Target, a cytoplasmic protein from Bacillus: MKYDYKITKYEDVDSLKIELPKEIEIVATFLEDDIQGIPIKWWLQQIDEVLNNIKEYNEFQGNLCAVQVKKEENLLVDLYSNHDPNICKIETTELRDLIEIWGQVQKNV

Starting nanobody, numbered sequentially along the chain: QLQLVESGGGLVQAGGSMRLSCAASRNIIDYVMGWHRQAPGKQRELVAKIFGRFRNSADSVKGRFTISRDNTKNTVYLQMNSLKVEDTAVYYCAAQHMDTGDTYWGQGTQVTVSS

Predicted complex (target, then binder):
């Protein structure tokens, strides 16, 4: 993994927190808020359609963030935040790995 | 470099509707477009954002305000319905370049909602 991360719990143990480097902090928002309640497989499929050359490009939206998927690079845009800027780019394989890690830690809680 | 000109503001009665327009001086396909507003004595706040086909509105206006865009006219719209006195503000168009994060603002258009 290129990016350091740390998994912690909020005080009352009903939700997990992921700490990420500042340049990809939007990914933490996406993992914590957007992919709740939807199977991890669905999110991975949106990415894997591009990585497996089924599509050249994919895009989807969660509750807060829009994601643009290209083979090498993903763009995340926070459509909810009052802060500016709330755009980040992350390598497509790194985002996939973080989603998979997040899915695993949610199962173990 | 990117210039934004808002129009369509004015006086409207509560419960009424108004459509704001934001004309861009060039193609906006690489930008996240948004509307913000600033009421007297308050900080500027986000109203709505649009990126490609995806959009979102702030909770205070959700269900009442809709952002849209016409790429052939390089124009972004804000449709405002069921207007309330608390919607009175100067409304600003904003554009943020998706690669650089550079942000551009219009001069603003006044919306006044009377009871």
């Amino acid at each position: 993994m290129k990016y350091d991360y740390k998994i912690t719990k909020y005080e009352d143990v009903d939700s997990l927190k992921i700490e990420l480097p500042k340049e990809i902090e939007i990914v933490a928002t996406f993992l914590e808020d957007d992919i709740q309640g939807i199977p991890i497989k669905w999110w991975l499929q949106q990415i894997d359609e591009v990585l497996n050359n089924i599509k050249e490009y994919n895009e989807f939206q969660g509750n807060l963030c829009a994601v643009q998927v290209k083979k090498e690079e993903n763009l995340l845009v926070d459509l909810y935040s009052n802060h500016d800027p709330n755009i980040c780019k992350i390598e497509t394989t790194e985002l996939r790995d973080l989603i998979e890690i997040w899915g695993q830690v949610q199962k173990n809680v | 470099q990117l210039q934004l000109v808002e129009s369509g503001g004015g006086l409207v009665q509560a419960g009424g509707s108004m459509r704001l327009s934001c004309a861009a001086s060039r193609n906006i396909i690489d930008y996240v477009m948004g509307w913000h507003r600033q009421a007297p004595g308050k900080q500027r706040e986000l109203v709505a954002k649009i990126f490609g086909r995806f959009r979102n509105s702030a909770d205070s206006v959700k269900g009442r305000f809709t952002i849209s865009r016409d790429n052939t006219k390089n124009t972004v719209y804000l449709q405002m319905n069921s207007l309330k006195v608390e919607d009175t503000a100067v409304y600003y168009c904003a554009a943020q370049h998706m690669d650089t994060g550079d942000t551009y603002w219009g001069q603003g258009t006044q919306v006044t909602v009377s009871s």

All structures and binding effects here are computational predictions, with no experimental measurements behind them.

## Design 1: V32M+F51I+M98N

In the starting binder, V32 (CDR1) touches target V77 and I87, F51 (CDR2) lies against target Q68, L75 and V77, and M98 (CDR3) meets target L75. The binder with V32M+F51I+M98N is predicted to underperform the start by a wide margin. No reliable binding pose emerges. The hydrophobic fit is probably disrupted, though no single mutation can be blamed.

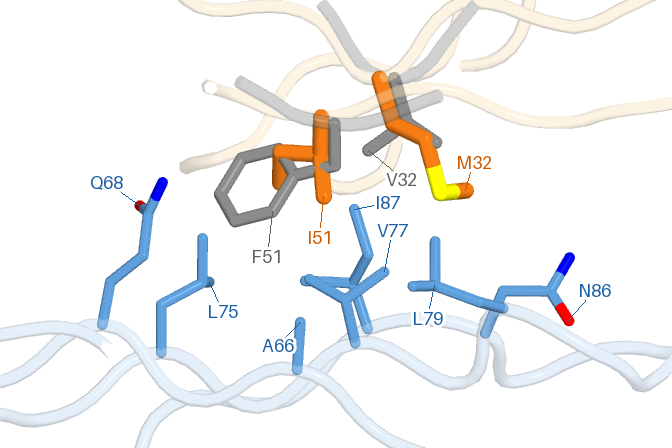
F51I and V32M near target L75, V77 and I87, with old side chains gray, new ones orange and target residues blue. Each close-up shows one of several predicted models, with close polar atoms joined by dashes; only those that persist from model to model count as bonds in the text.

## Design 2: V32L

V32L enlarges the aliphatic side chain facing target V77 and I87. Carrying it, the binder is expected to attach more firmly than the start. Leucine keeps both contacts and reaches target N86, which also gains hydrogen bonds from binder K49 and Q96. The extra carbon likely fills the space better. This design becomes the current lead.

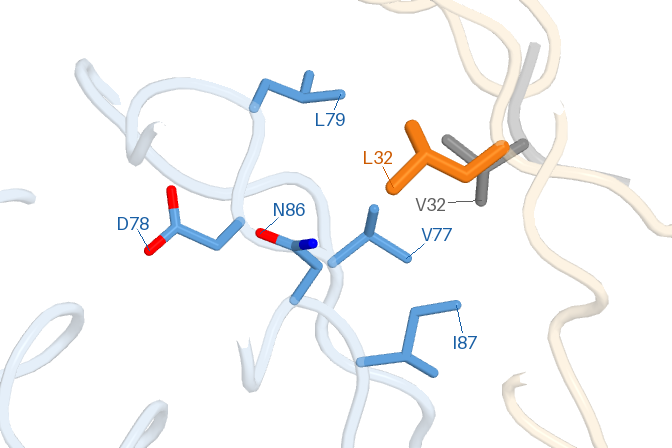
V32L beside target V77, N86 and I87.

## Design 3: K49M+R55V+D99E

Binder K49 (CDR2) hydrogen-bonds to target N86 and the backbone of D78 and S81. The backbone of binder R55 (CDR2) bonds to target Q61, and D99 (CDR3) forms a salt bridge with target K89. As a result of K49M+R55V+D99E, predicted affinity drops sharply. The binder cannot be placed with confidence. Methionine's inability to replace lysine's hydrogen bonds is one plausible cause.

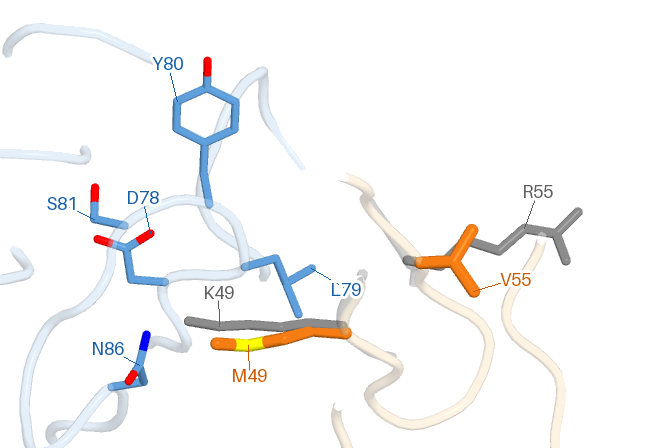
K49M and R55V, with target D78, S81 and N86.

## Design 4: L32V+F51Y+F54Y

L32V restores valine opposite target V77, N86 and I87. F51Y and F54Y add hydroxyls to two CDR2 rings, the first resting on target Q68, L75 and V77, the second on E59, F60, Q61 and A66. This binder is predicted to fall far short of the current lead. It has no dependable pose. Buried hydroxyls may compound the loss of leucine, but the effects are not separated.

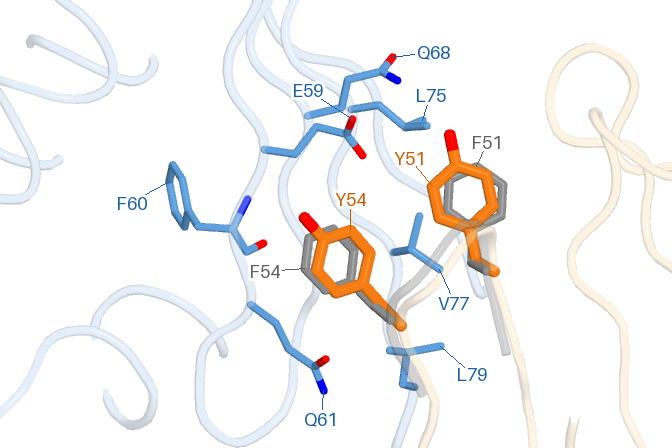
F54Y and F51Y near target F60, Q61, L75 and V77.

## Design 5: D99A

D99A removes the carboxylate paired with target K89. Carrying it, the binder is expected to attach less firmly than the current lead. Alanine only grazes K89, and the lost polar pairing probably outweighs new contacts elsewhere with target N82 and I87.

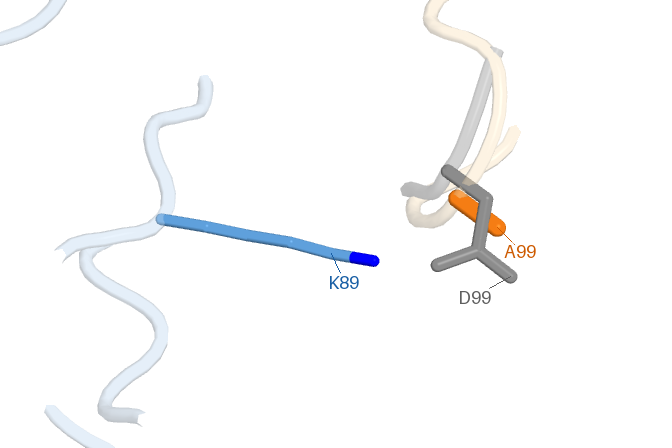
D99A opposite target K89.

## Design 6: R55W

R55W replaces an arginine that bonds to target Q61 through its backbone. Predicted affinity holds roughly level. Tryptophan keeps that bond, which may explain why so different a side chain is tolerated. The current lead is unchanged.

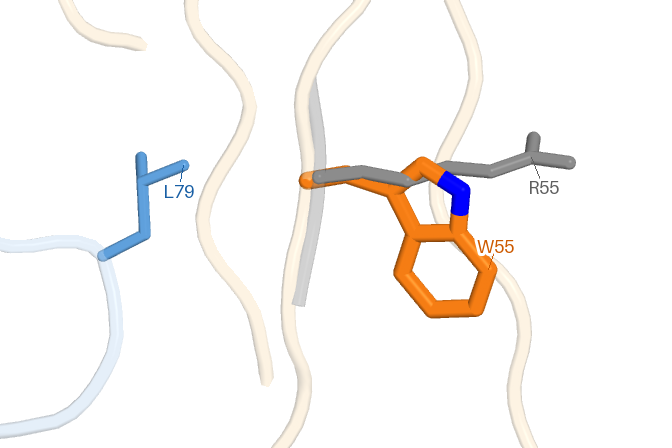
R55W near target L79.

## Design 7: R53K+N56M+M98E

In CDR2, R53 forms a salt bridge with target E59, while N56 touches target L79 and bonds to its backbone. Binder M98 sits against target L75. The binder with R53K+N56M+M98E is predicted to underperform the current lead badly. No convincing pose is found. Placing a charge against leucine may be costly, although the other mutations could contribute.

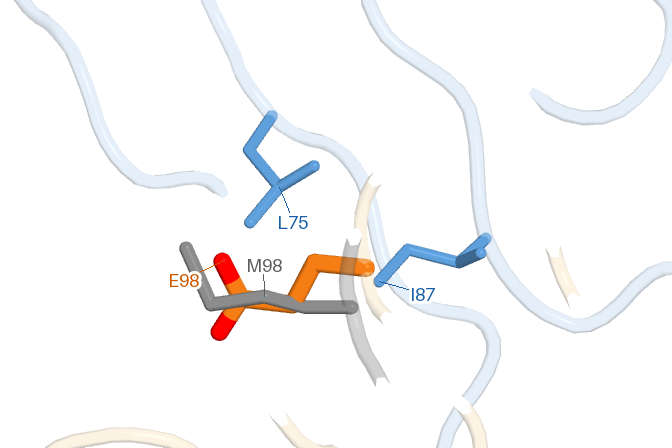
M98E beside target L75 and I87.

## Design 8: D99N

D99N puts a neutral amide in place of the acid that pairs with target K89. Carrying it, the binder is expected to attach about as firmly as the current lead, which stays. A hydrogen bond replaces the salt bridge. Together with D99A, this suggests that K89 benefits from a polar partner, charged or not.

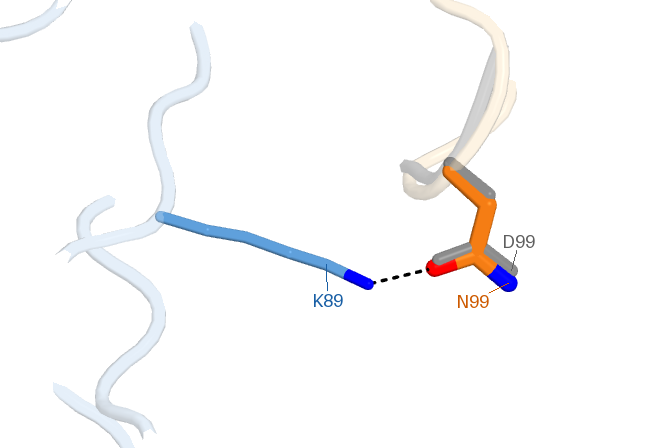
D99N opposite target K89.

## Design 9: R53H+R55W+M98V

Binder R53 pairs with target E59, the R55 backbone bonds to target Q61, and M98 touches target L75. As a result of R53H+R55W+M98V, predicted affinity increases. H53 gives up the salt bridge, W55 retains the backbone bond, and V98 contacts both target L75 and I87. Compact valine may suit that hydrophobic pair, but only R55W has been tried alone, with little effect. All three mutations join V32L in the current lead.

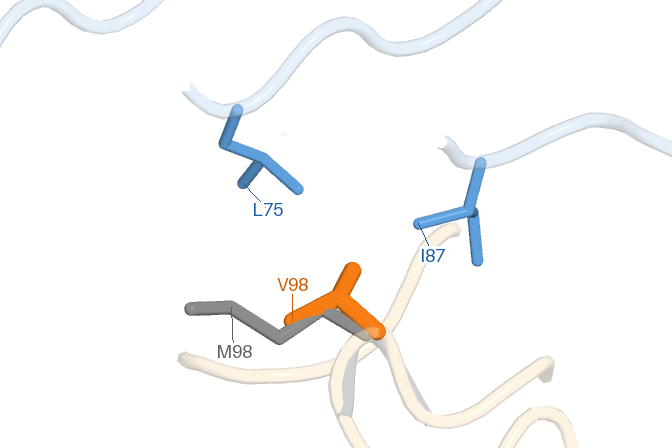
M98V beside target L75 and I87.

## Design 10: F51Y+W55S+G101L

Binder F51 rests on target Q68, L75 and V77, W55 bonds to target Q61, and G101 (CDR3) has no stable contact. The binder with F51Y+W55S+G101L roughly matches the current lead in predicted affinity and is not kept. L101 reaches target I87, but Y51 loses target Q68 and S55 loses the backbone bond. Gains and losses may cancel.

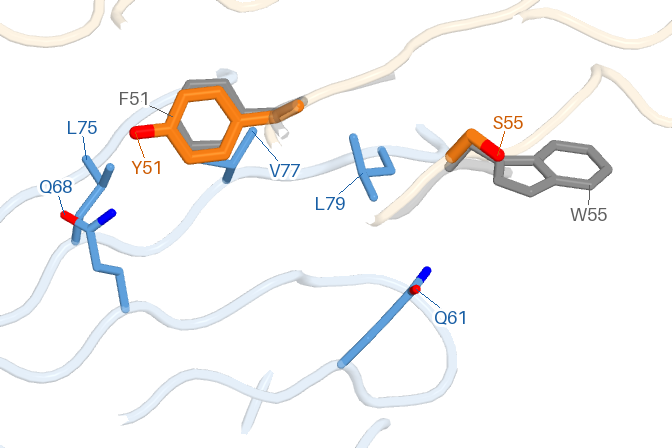
F51Y and W55S near target Q61, Q68, L75 and V77.

## Design 11: K49L

K49L removes the amine that bonds to target D78, S81 and N86, on a side chain lying along target L79 and Y80. Carrying it, the binder is expected to attach far less firmly. Leucine retains only the L79 contact, and hydrogen bonds from binder L46 to target N82 and binder Q96 to target N86 also disappear. Lysine appears to anchor this target loop through polar bonds that a hydrocarbon cannot supply.

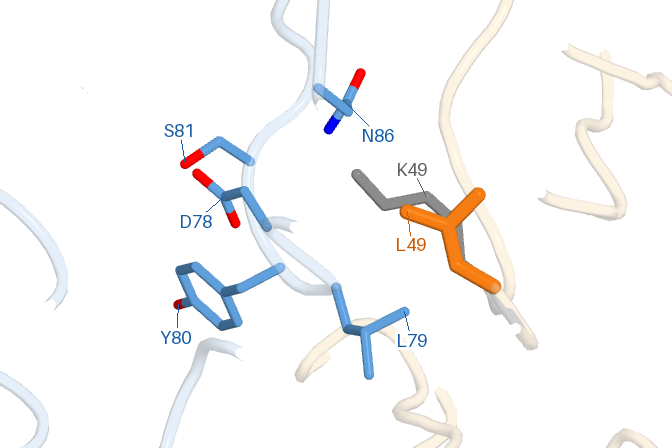
K49L among target D78, L79, Y80, S81 and N86.

## Design 12: K49F+S57Y+Q96Y

Binder K49 holds that same loop, S57 (CDR2) brushes target Y80, and Q96 (CDR3) bonds to target N86 and touches I87. With K49F+S57Y+Q96Y, computed affinity decreases steeply. No trustworthy pose results. Lost hydrogen bonds and crowding by three new rings are both plausible reasons.

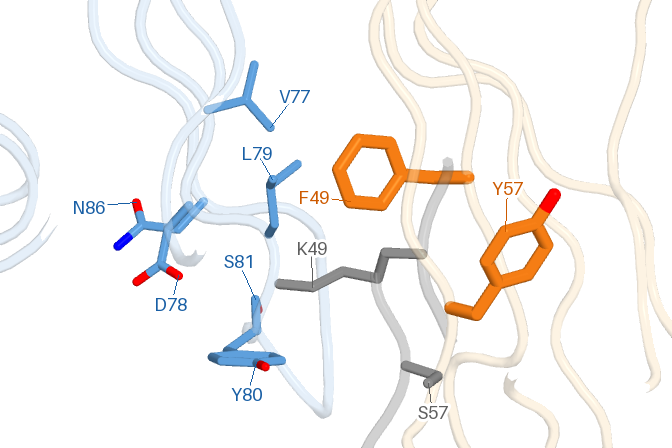
K49F and S57Y near target D78, Y80, S81 and N86.

## Design 13: F54K

F54K replaces the ring lying across target E59, F60, Q61 and A66 with a flexible, charged chain. The binder with F54K is predicted to underperform the current lead severely. Lysine touches the same residues, so the contacts alone do not explain the drop. A flat, nonpolar ring probably covers these strands better, without the cost of burying a charge.

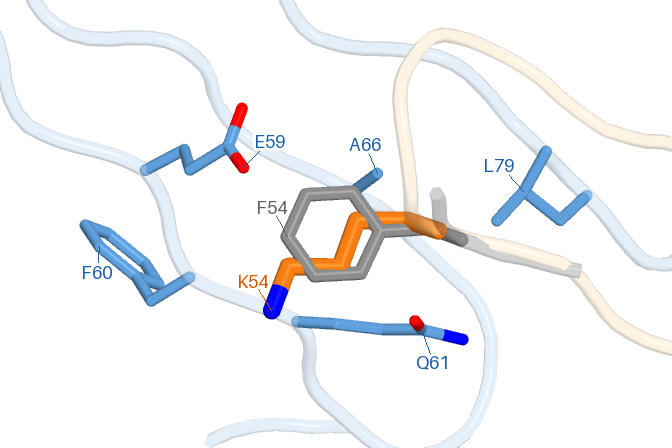
F54K against target E59, F60, Q61 and A66.

## Design 14: V98Y

V98Y puts a large aromatic where valine meets target L75 and I87. Carrying it, the binder is expected to attach much less firmly. Tyrosine extends to target C88 and K89, but hydrogen bonds to target Q61, Y80 and N82 are lost elsewhere. Its bulk may shift the whole binder.

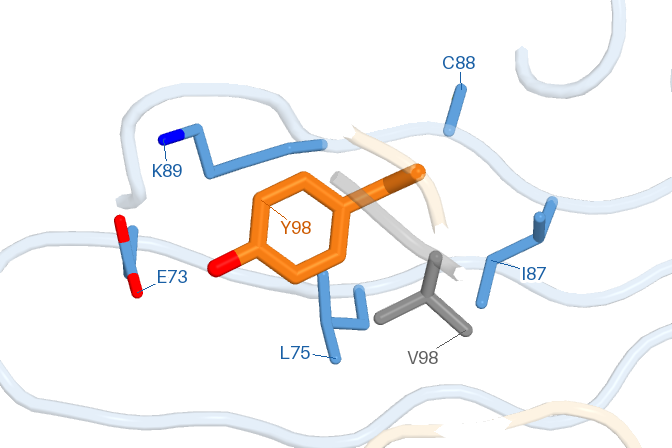
V98Y near target L75, I87, C88 and K89, with the old binder laid onto the new pose.

## Design 15: I50M+V98Y+D99Y

Binder I50 (CDR2) skims target L79, V98 touches target L75 and I87, and D99 pairs with target K89. As a result of I50M+V98Y+D99Y, predicted affinity decreases. M50 remains peripheral and Y98 contacts only L75. Y99 bonds to target Q68 and K70, touches L75, and bonds to K89 through its own backbone. These contacts may partly offset V98Y, which fares worse alone, though I50M could also matter.

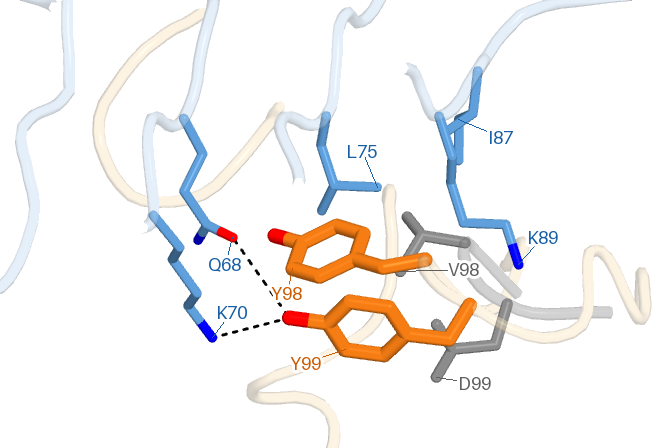
D99Y and V98Y near target Q68, K70, L75 and K89.

## Design 16: H97V

H97V changes a CDR3 residue that hardly reaches target I87. This binder is predicted to trail far behind the current lead. Valine is just as peripheral, so direct contacts do not explain the result. Binder L32 trades target N86 for I87, and binder L46 loses its bond to target N82, hinting that histidine supports the binding geometry indirectly.

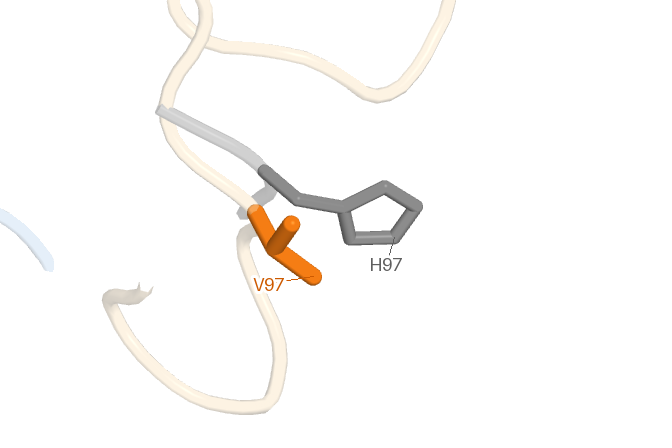
H97V, with no target residue close enough to be drawn.

## Design 17: G101L

G101L adds a hydrophobic side chain at a CDR3 position with no lasting target contact. Carrying it, the binder is expected to attach more firmly than the current lead. L101 settles against target I87, and binder L32 regains its contact there, probably burying the isoleucine more completely. The mutation is kept.

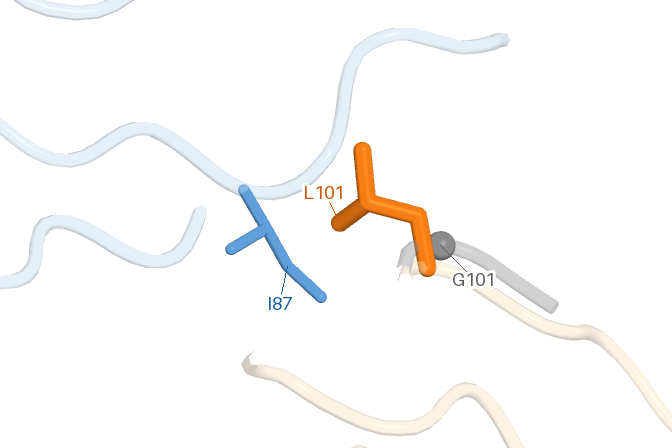
G101L beside target I87.

## Overall result

The best design carries V32L+R53H+R55W+M98V+G101L. Its interface is modelled with confidence, and it is predicted to bind far better than the start.

Final sequence: QLQLVESGGGLVQAGGSMRLSCAASRNIIDYLMGWHRQAPGKQRELVAKIFGHFWNSADSVKGRFTISRDNTKNTVYLQMNSLKVEDTAVYYCAAQHVDTLDTYWGQGTQVTVSS

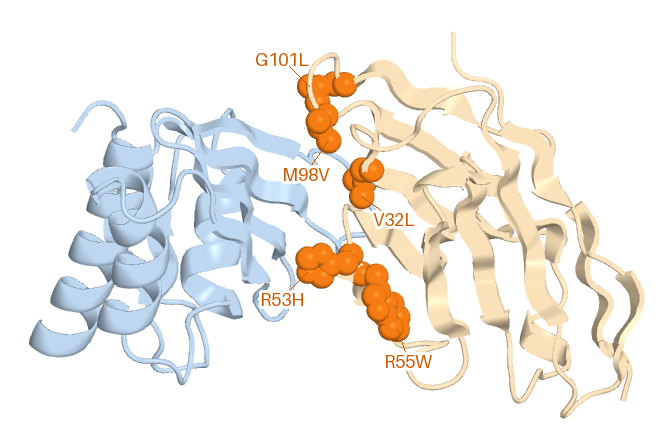
The final complex, with the target pale blue, the binder pale orange and side chains that differ from the start as orange spheres.

## What the predictions favor

The target's hydrophobic patch at L75, V77 and I87 favors aliphatic partners of moderate size: leucine at binder positions 32 and 101 and, less certainly, valine at 98. Binder F51 covers the same patch, and tyrosine there is tolerated in one combination. Binder 54 favors phenylalanine over the target's E59–Q61 strand.

Among polar contacts, the predictions strongly favor binder K49 for its bonds to target D78, S81 and N86. Binder 99 needs a polar partner for target K89, either aspartate or asparagine. Binder L46, N56, D59 and Q96 supply further hydrogen bonds, though none is tested alone. Binder 55 bonds through its backbone and accepts arginine or tryptophan, while the salt bridge at 53 appears dispensable.

The predictions argue against a hydrophobic replacement for binder K49, lysine at 54, tyrosine at 98 and alanine at 99. They also favor keeping binder H97 over valine, despite how little it touches the target.